# A minibinder for the strand surface of ribosomal protein eS8

The surface that this binder covered on small ribosomal subunit protein eS8 was a patch of nonpolar side chains on β-strands, bordered by prolines and several lysines and arginines. The 89-residue binder lay across it with its second and third helices. All structures and binding effects described here were computed rather than measured.

Target sequence: MKLGAYYKGGDLKKPSGGKKRKVRKTKKKALGGGPPQIPKLGENDTRIVERVRGGNLKVRLREAKFANVYIPKERKSVKAKIISIISTPANPDFARRNFIVKGSVIQTEVGKALVTSRPGQDGVINAVLIE

Starting binder: DREERIREGRRLLERIREKFEGSEPGRIVYRIFRTFLIAYEHDPGNVELLRPFRDIFEDYLEAYPDLFADISDTIYRLRREIVEEAAHQ

Folding the sequences together gives this model.
Amino acid sequence: MKLGAYYKGGDLKKPSGGKKRKVRKTKKKALGGGPPQIPKLGENDTRIVERVRGGNLKVRLREAKFANVYIPKERKSVKAKIISIISTPANPDFARRNFIVKGSVIQTEVGKALVTSRPGQDGVINAVLIE
Amino acid sequence: DREERIREGRRLLERIREKFEGSEPGRIVYRIFRTFLIAYEHDPGNVELLRPFRDIFEDYLEAYPDLFADISDTIYRLRREIVEEAAHQ
Repeated sequence: MKLGAYYKGGDLKKPSGGKKRKVRKTKKKALGGGPPQIPKLGENDTRIVERVRGGNLKVRLREAKFANVYIPKERKSVKAKIISIISTPANPDFARRNFIVKGSVIQTEVGKALVTSRPGQDGVINAVLIE
Repeated sequence: DREERIREGRRLLERIREKFEGSEPGRIVYRIFRTFLIAYEHDPGNVELLRPFRDIFEDYLEAYPDLFADISDTIYRLRREIVEEAAHQ
């Protein structure tokens, strides 16, 4: 069982028993992405309640109808109905889909407002009146 | 120094209006910057109100970098100074 002539193909790496366990991706970051949901303008405020470790609850906004609009000249906030989404930063498709993100300009019943909260993370839409 | 920032901001606001009035991104940045100055003028210590503008300006200015090239550095500096003042109040 030997092949007679000993051939030293040289330096081929012998199959080392160093079973390098195949590392299959230890993380799935290529899978994930930004926030799992971007809240939309809807007929009612709808929220998602999630449990986190320790039994606490986090609230995220799924659909929104109202925003808290801060008026700087009067130093007060009013709750106002959102009529439409005028623009979004960097991604005009979000306005067409009625998505509400930080930096969106929305039309409300008290005027145009700039969203300053992160509705998908904060569970509430806070905005500043720009009209 | 706060009054000087407000005066500098109003001069920049007028430049934004004059230079970018004909484009929708320019009109939006004008309104956002005007709102930021009004918020600073009336409530200069309110870091919770003022800090979100950091990301908002970045998102709009980086979406149209050629359009806003002449003013972006000034907006970023004023934004930084104003938000840092509020955070140290």

Each variant was built on the incumbent, the best design up to that point, and compared with it. Replacements were carried forward only when a variant became the incumbent.

## Helix 2 and its footprint

The first variant, Ile38Glu, put an acid in place of a binder isoleucine that rested against target Pro72 and Lys73. Predicted affinity was essentially unchanged. The glutamate only grazed those residues, suggesting that the original packing contributed little.

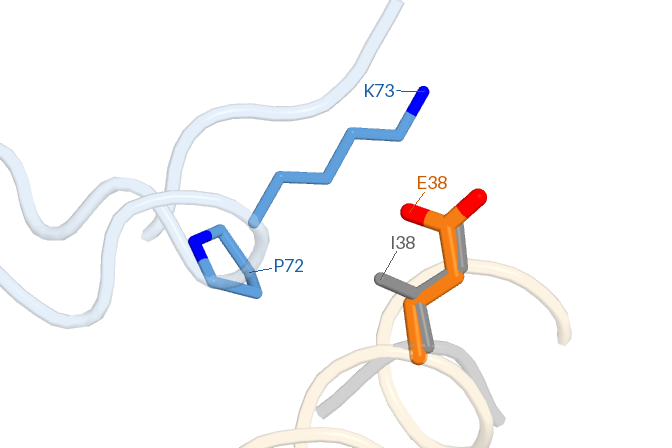
Ile38Glu beside target Pro72 and Lys73, with the old side chain in gray, the new one in orange and target residues in blue. Throughout, dashed lines are the polar contacts of just the one model drawn; the text follows the consensus of the predictions, so the two can differ.

Ala39Phe came paired with His42Glu. Both old residues touched target Pro72, and the histidine also met Lys73 and made a backbone hydrogen bond to Arg75. Predicted binding held level. Phe39 reached target Pro72 and Val128, while Glu42 kept only the hydrogen bond and other helix 2 contacts fell away. Gains and losses may have cancelled.

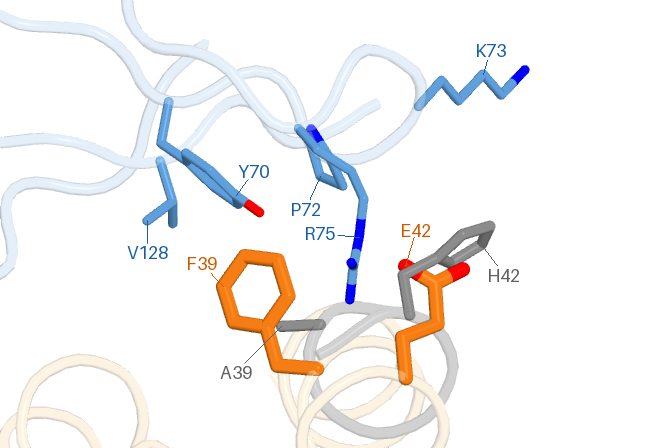
Ala39Phe and His42Glu with target Tyr70, Pro72, Lys73, Arg75 and Val128.

Thr35Leu enlarged a binder residue that sat on target Val128. Predicted affinity fell sharply. No reliable bound arrangement emerged, possibly because leucine needed more room than the helix had above the strand.

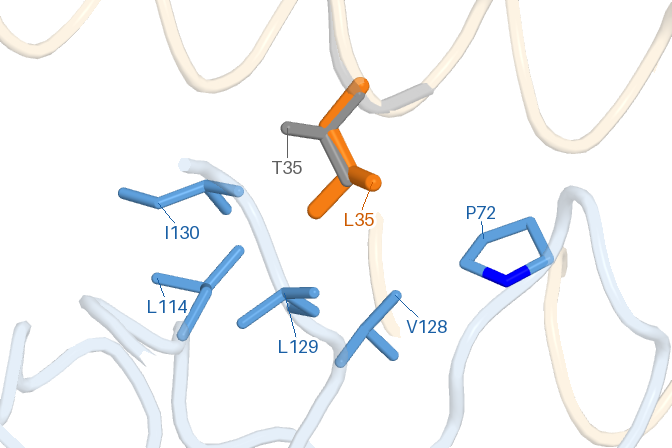
Thr35Leu near target Pro72, Leu114, Val128 and Ile130.

## The Pro72 rim and helix 3

His42Ile replaced the histidine lying against target Pro72 and Lys73, and Tyr64Asn changed a binder loop residue with no lasting target contact. The pair was predicted to strengthen binding and became the incumbent. Ile42 retained the histidine's contacts and added packing against target Arg75, while Asn64 stayed off the target. A nonpolar side chain may suit the proline ring and the hydrocarbon stems of lysine and arginine, although neither replacement was tested alone.

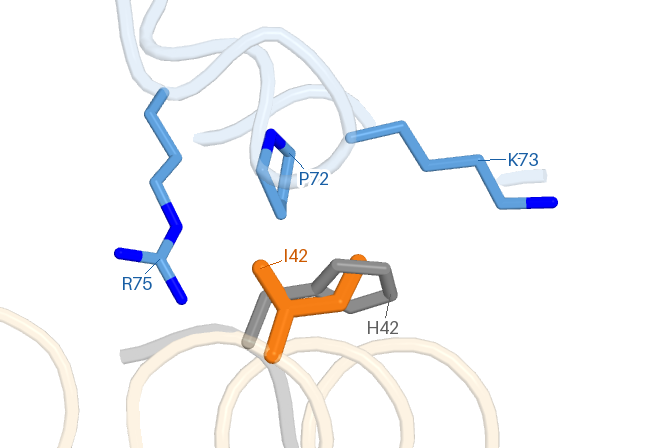
His42Ile with target Pro72, Lys73 and Arg75.

On helix 3, Leu49Lys was combined with Tyr60Phe. The leucine touched target Tyr70 and Val128; the tyrosine lay against target Thr88, Pro89 and Gly103, hydrogen-bonding to the glycine's backbone. The predicted loss was large, and the complex could not be modelled with confidence. A charge on a nonpolar patch, removal of the tyrosine hydroxyl, or both could have been responsible.

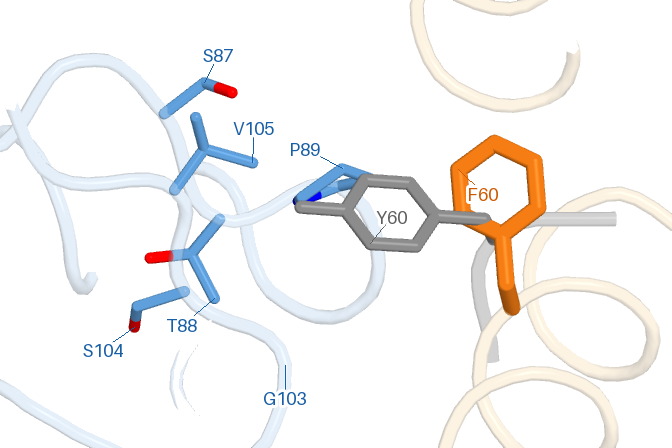
Tyr60Phe near target Ser87, Thr88, Pro89 and Gly103.

Ile42Val shortened the side chain spanning target Pro72, Lys73 and Arg75, while Leu49Gln put an amide against target Tyr70 and Val128. Together they lowered predicted affinity. Val42 kept only Arg75 and Gln49 only Tyr70. The thinner packing probably outweighed a new salt bridge between binder Asp43 and target Arg75.

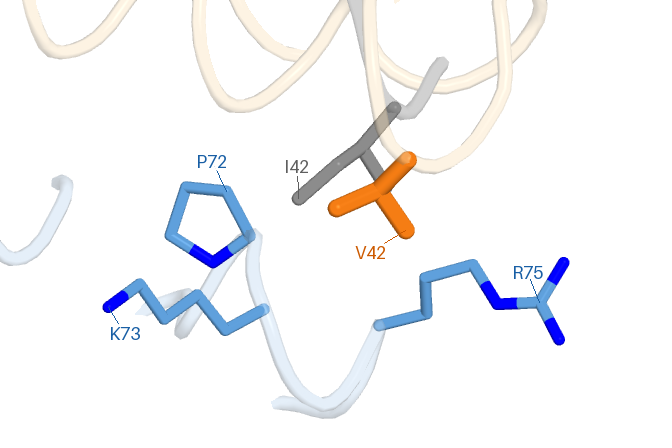
Ile42Val with target Pro72, Lys73 and Arg75.

Ile38Glu was then tried on this incumbent, where the isoleucine touched only target Lys73. It made no appreciable difference to predicted binding. The glutamate formed a salt bridge with that lysine, but exposed ion pairs often repay little more than the cost of displacing water.

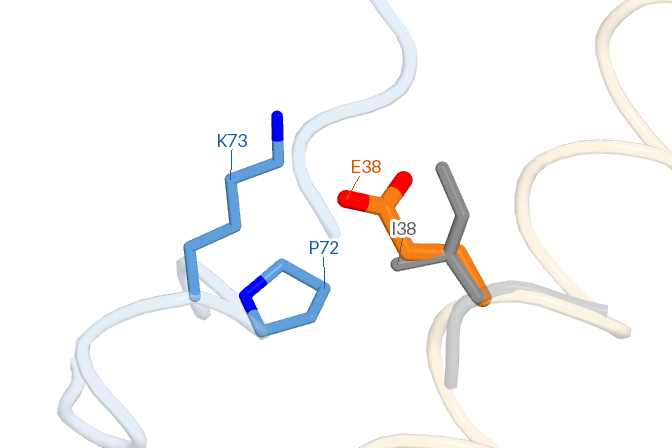
Ile38Glu next to target Pro72 and Lys73.

## Helix 4, off the contact face

Ile75Leu changed a binder residue that had no persistent contact with the target. Predicted affinity rose, and this variant became the incumbent. Leu75 also stayed clear of the target, and binder Asp43 lost its hydrogen bond to target Tyr70. The contacts did not explain the gain; altered packing within the binder was one possibility.

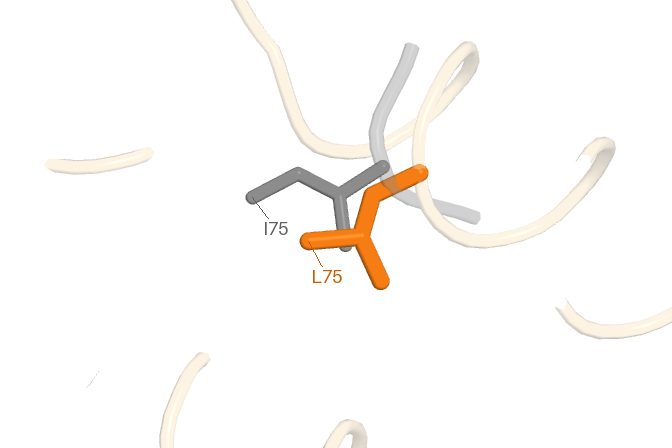
Ile75Leu in the binder, with no target residue close enough to draw.

## Helix 2 from Pro72 to the target's C-terminus

Ile32Leu and Ile42Met replaced two isoleucines, the first on target Leu114 and the second on target Pro72, Lys73 and Arg75. The variant was predicted to weaken binding greatly. Leu32 kept Leu114 and added target Ile130, but Met42 lost Pro72 and Lys73, and binder Thr35 came off target Val128. Since both new residues were nonpolar, side-chain shape probably mattered at one or both sites.

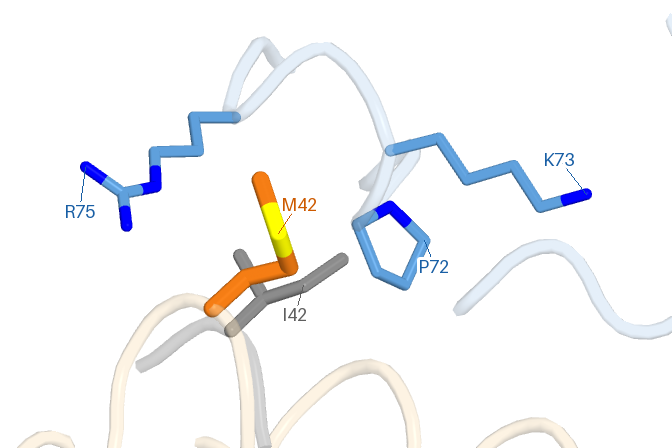
Ile42Met with target Pro72, Lys73 and Arg75.

Arg31Leu was tried together with Ile38Glu. The arginine formed a salt bridge with target Glu131 but lay near the positive charge of target Lys112; the isoleucine touched target Lys73. The result was a predicted gain, and both replacements entered the incumbent.

Leu31 settled against target Ile130 and Glu131, whereas Glu38 hardly reached Lys73. Binder Arg27 took over the salt bridge to Glu131, and binder Arg34 hydrogen-bonded to the Ile130 backbone. Trading charge repulsion for nonpolar packing was a plausible reason. Ile38Glu had been neutral in earlier designs, but Arg31Leu was never isolated, so the credit stayed with the pair.

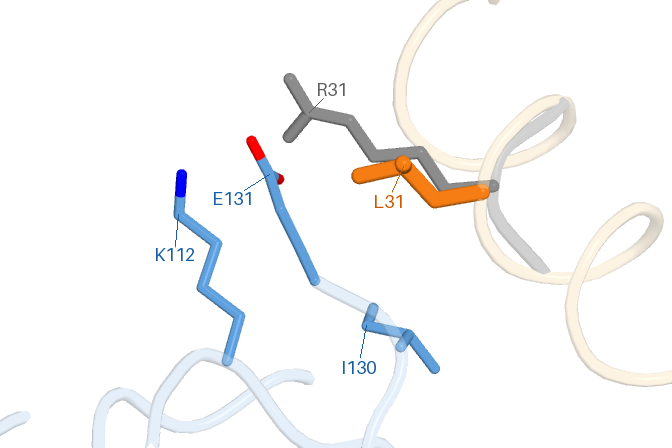
Arg31Leu with target Lys112, Ile130 and Glu131.

## Helix 3 and the target's loops

Asp55Glu lengthened an acid paired with target Lys102 and Arg118. In the same variant, Tyr60Trp enlarged the ring that touched target Thr88 and Pro89 and bonded to the Gly103 backbone. Predicted affinity fell. Glu55 kept both salt bridges, but Trp60 retained only Pro89. The missing hydrogen bond may have contributed, though the two effects could not be separated.

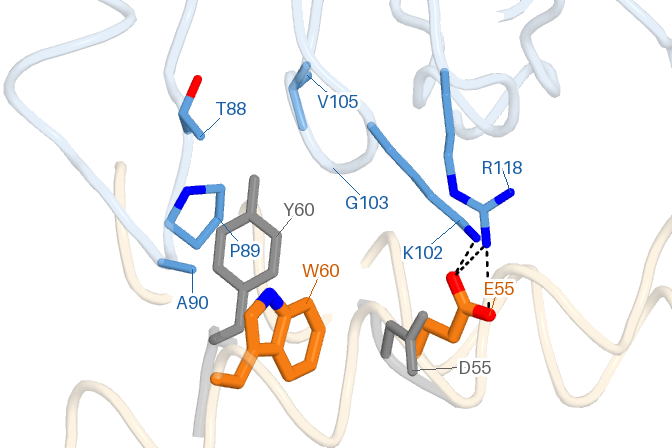
Asp55Glu and Tyr60Trp with target Thr88, Pro89, Lys102, Gly103 and Arg118.

Pro52Ser replaced a binder proline seated against target Thr116. A large predicted loss followed. Serine still touched Thr116, so the local contact did not account for it. Contacts shifted elsewhere, with binder Asp59 leaving target Pro89, which suggested that the rigid proline helped to position helix 3.

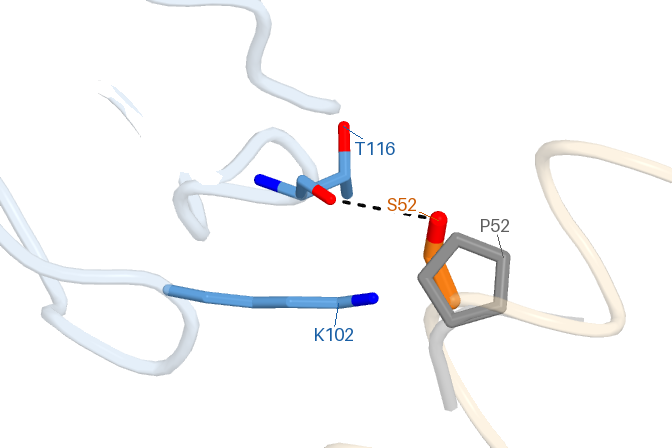
Pro52Ser beside target Lys102 and Thr116.

Pro52Ala changed the same neighbour of target Thr116, this time alongside Arg34Gln, which replaced the arginine bonded to the target's Ile130 backbone. Predicted binding weakened markedly. Ala52 still met Thr116, Gln34 made no stable contact, and binder Asp59 again left target Pro89. This fitted a need for proline, although the lost hydrogen bond could also have counted.

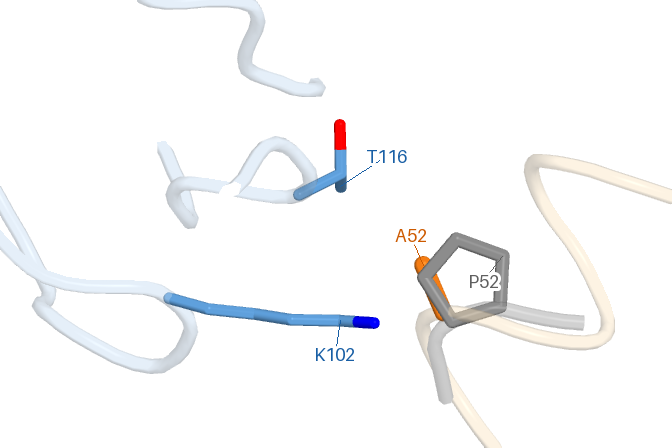
Pro52Ala beside target Lys102 and Thr116.

Leu61Phe enlarged a helix 3 residue that did not regularly touch the target. It was predicted to weaken binding. Phe61 found no target partner either, but binder Tyr60 lost its hydrogen bond to target Gly103, and binder Asp59 its contact with target Pro89. The extra bulk may have nudged this end of the helix.

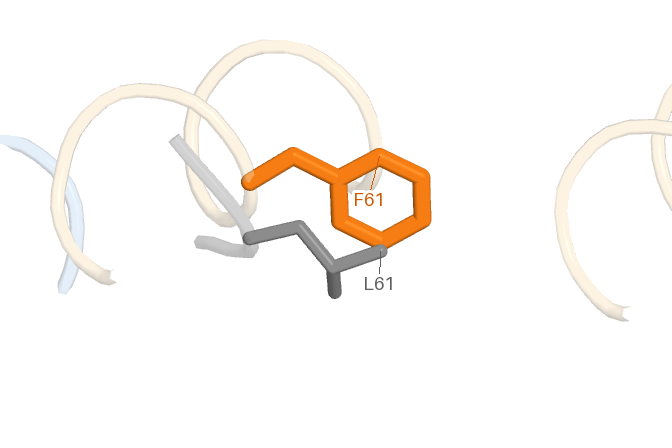
Leu61Phe, with the old binder laid onto the new pose and no target residue close enough to draw.

## The binder's periphery and the target's strands

Asp66Glu and Ile71Val altered two binder loop residues, neither in sustained contact with the target. Predicted affinity stayed about where it was. Both new side chains remained off the interface, where such conservative changes were presumably easy to accommodate.

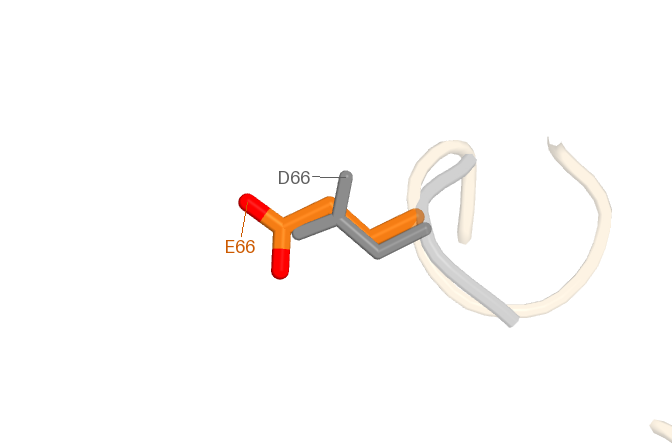
Asp66Glu, with no target residue near enough to show.

Phe53Tyr added a hydroxyl to the binder ring resting on target Leu114. Predicted affinity dropped steeply. The ring still met Leu114, but binder Leu49 parted from target Val128, and binder Asp55 lost its salt bridge to target Arg118. The hydroxyl probably lacked room or a polar partner and disturbed its neighbours.

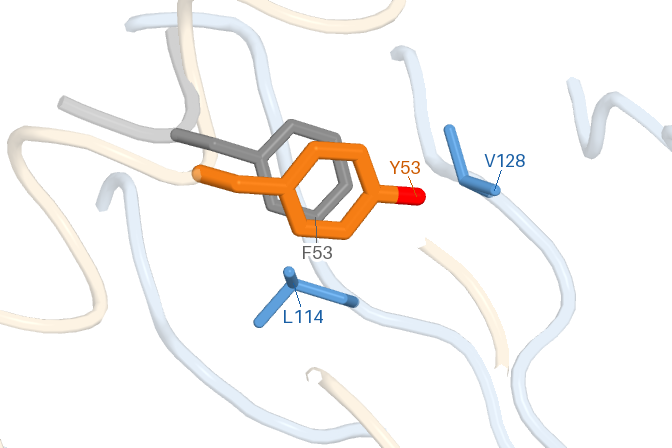
Phe53Tyr with target Leu114 and Val128.

Glu4Arg reversed a charge on binder helix 1, at a site without a consistent target contact. The prediction showed neither a clear gain nor a clear loss. Arginine likewise made no contact and was probably too distant to matter.

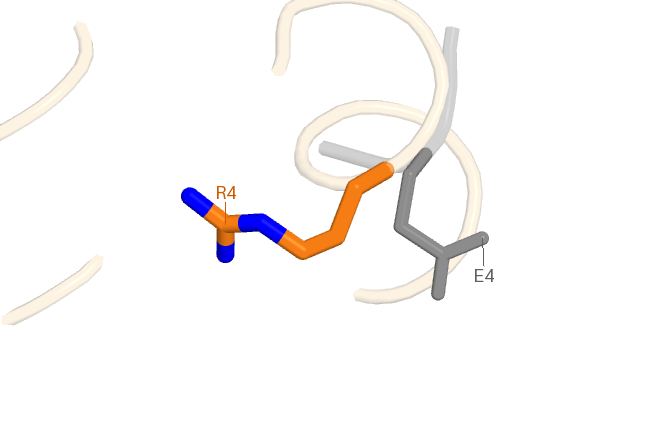
Glu4Arg, with no target residue within drawing range.

Leu31Phe put an aromatic ring where the binder's leucine lay against target Ile130 and Glu131. The replacement brought a large predicted loss. No dependable pose was obtained, perhaps because the broad, rigid ring could not fit the space that leucine had occupied.

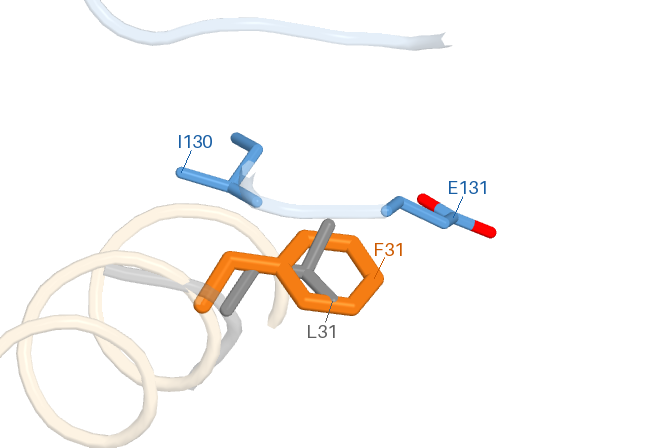
Leu31Phe near target Ile130 and Glu131, with the variant laid onto the earlier design's pose.

## What this surface wanted from a binder

The best design carried Arg31Leu, Ile38Glu, His42Ile, Tyr64Asn and Ile75Leu. It showed a large predicted gain over the start, and its interface was modelled with confidence.

Final binder: DREERIREGRRLLERIREKFEGSEPGRIVYLIFRTFLEAYEIDPGNVELLRPFRDIFEDYLEANPDLFADISDTLYRLRREIVEEAAHQ

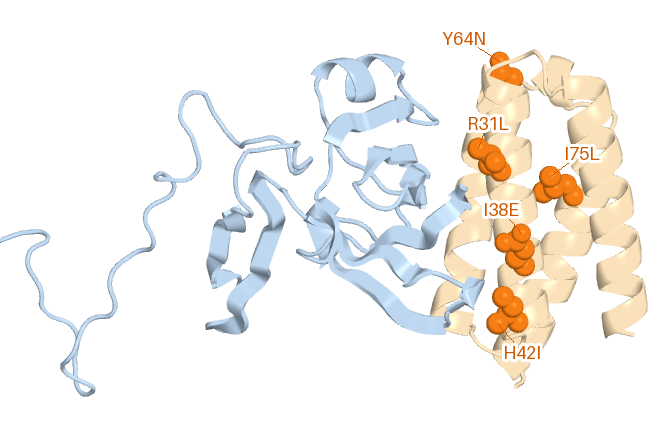
The final complex, with the target in pale blue, the binder in pale orange and side chains that differ from the start as orange spheres.

The predictions favored a closely fitted, largely nonpolar centre: binder Ile32, Phe53 and Ile56 over target Leu114, and binder Leu49 and the small Thr35 over target Val128. On either side, the best design used branched aliphatic residues, Leu31 against target Ile130 and Ile42 against target Pro72, Lys73 and Arg75. Proline was preferred at binder position 52, opposite target Thr116.

Polar contacts ringed the favored interface. Binder Asp55 paired with target Lys102 and Arg118, and binder Arg27 with target Glu131. Binder Arg34 and Tyr60 bonded to the target backbone at Ile130 and Gly103, respectively. None of these was tested by a single replacement.

The predictions argued most directly against extra bulk at binder positions 31, 35 and 61, a hydroxyl on the ring at 53, and serine at 52. Paired replacements also cast doubt on polar residues at 49, valine or methionine at 42, and other aromatics at 60. Positions 4, 38, 66 and 71 tolerated what was tried, but the results at 61 and 75 showed that residues away from the target could still shift predicted affinity.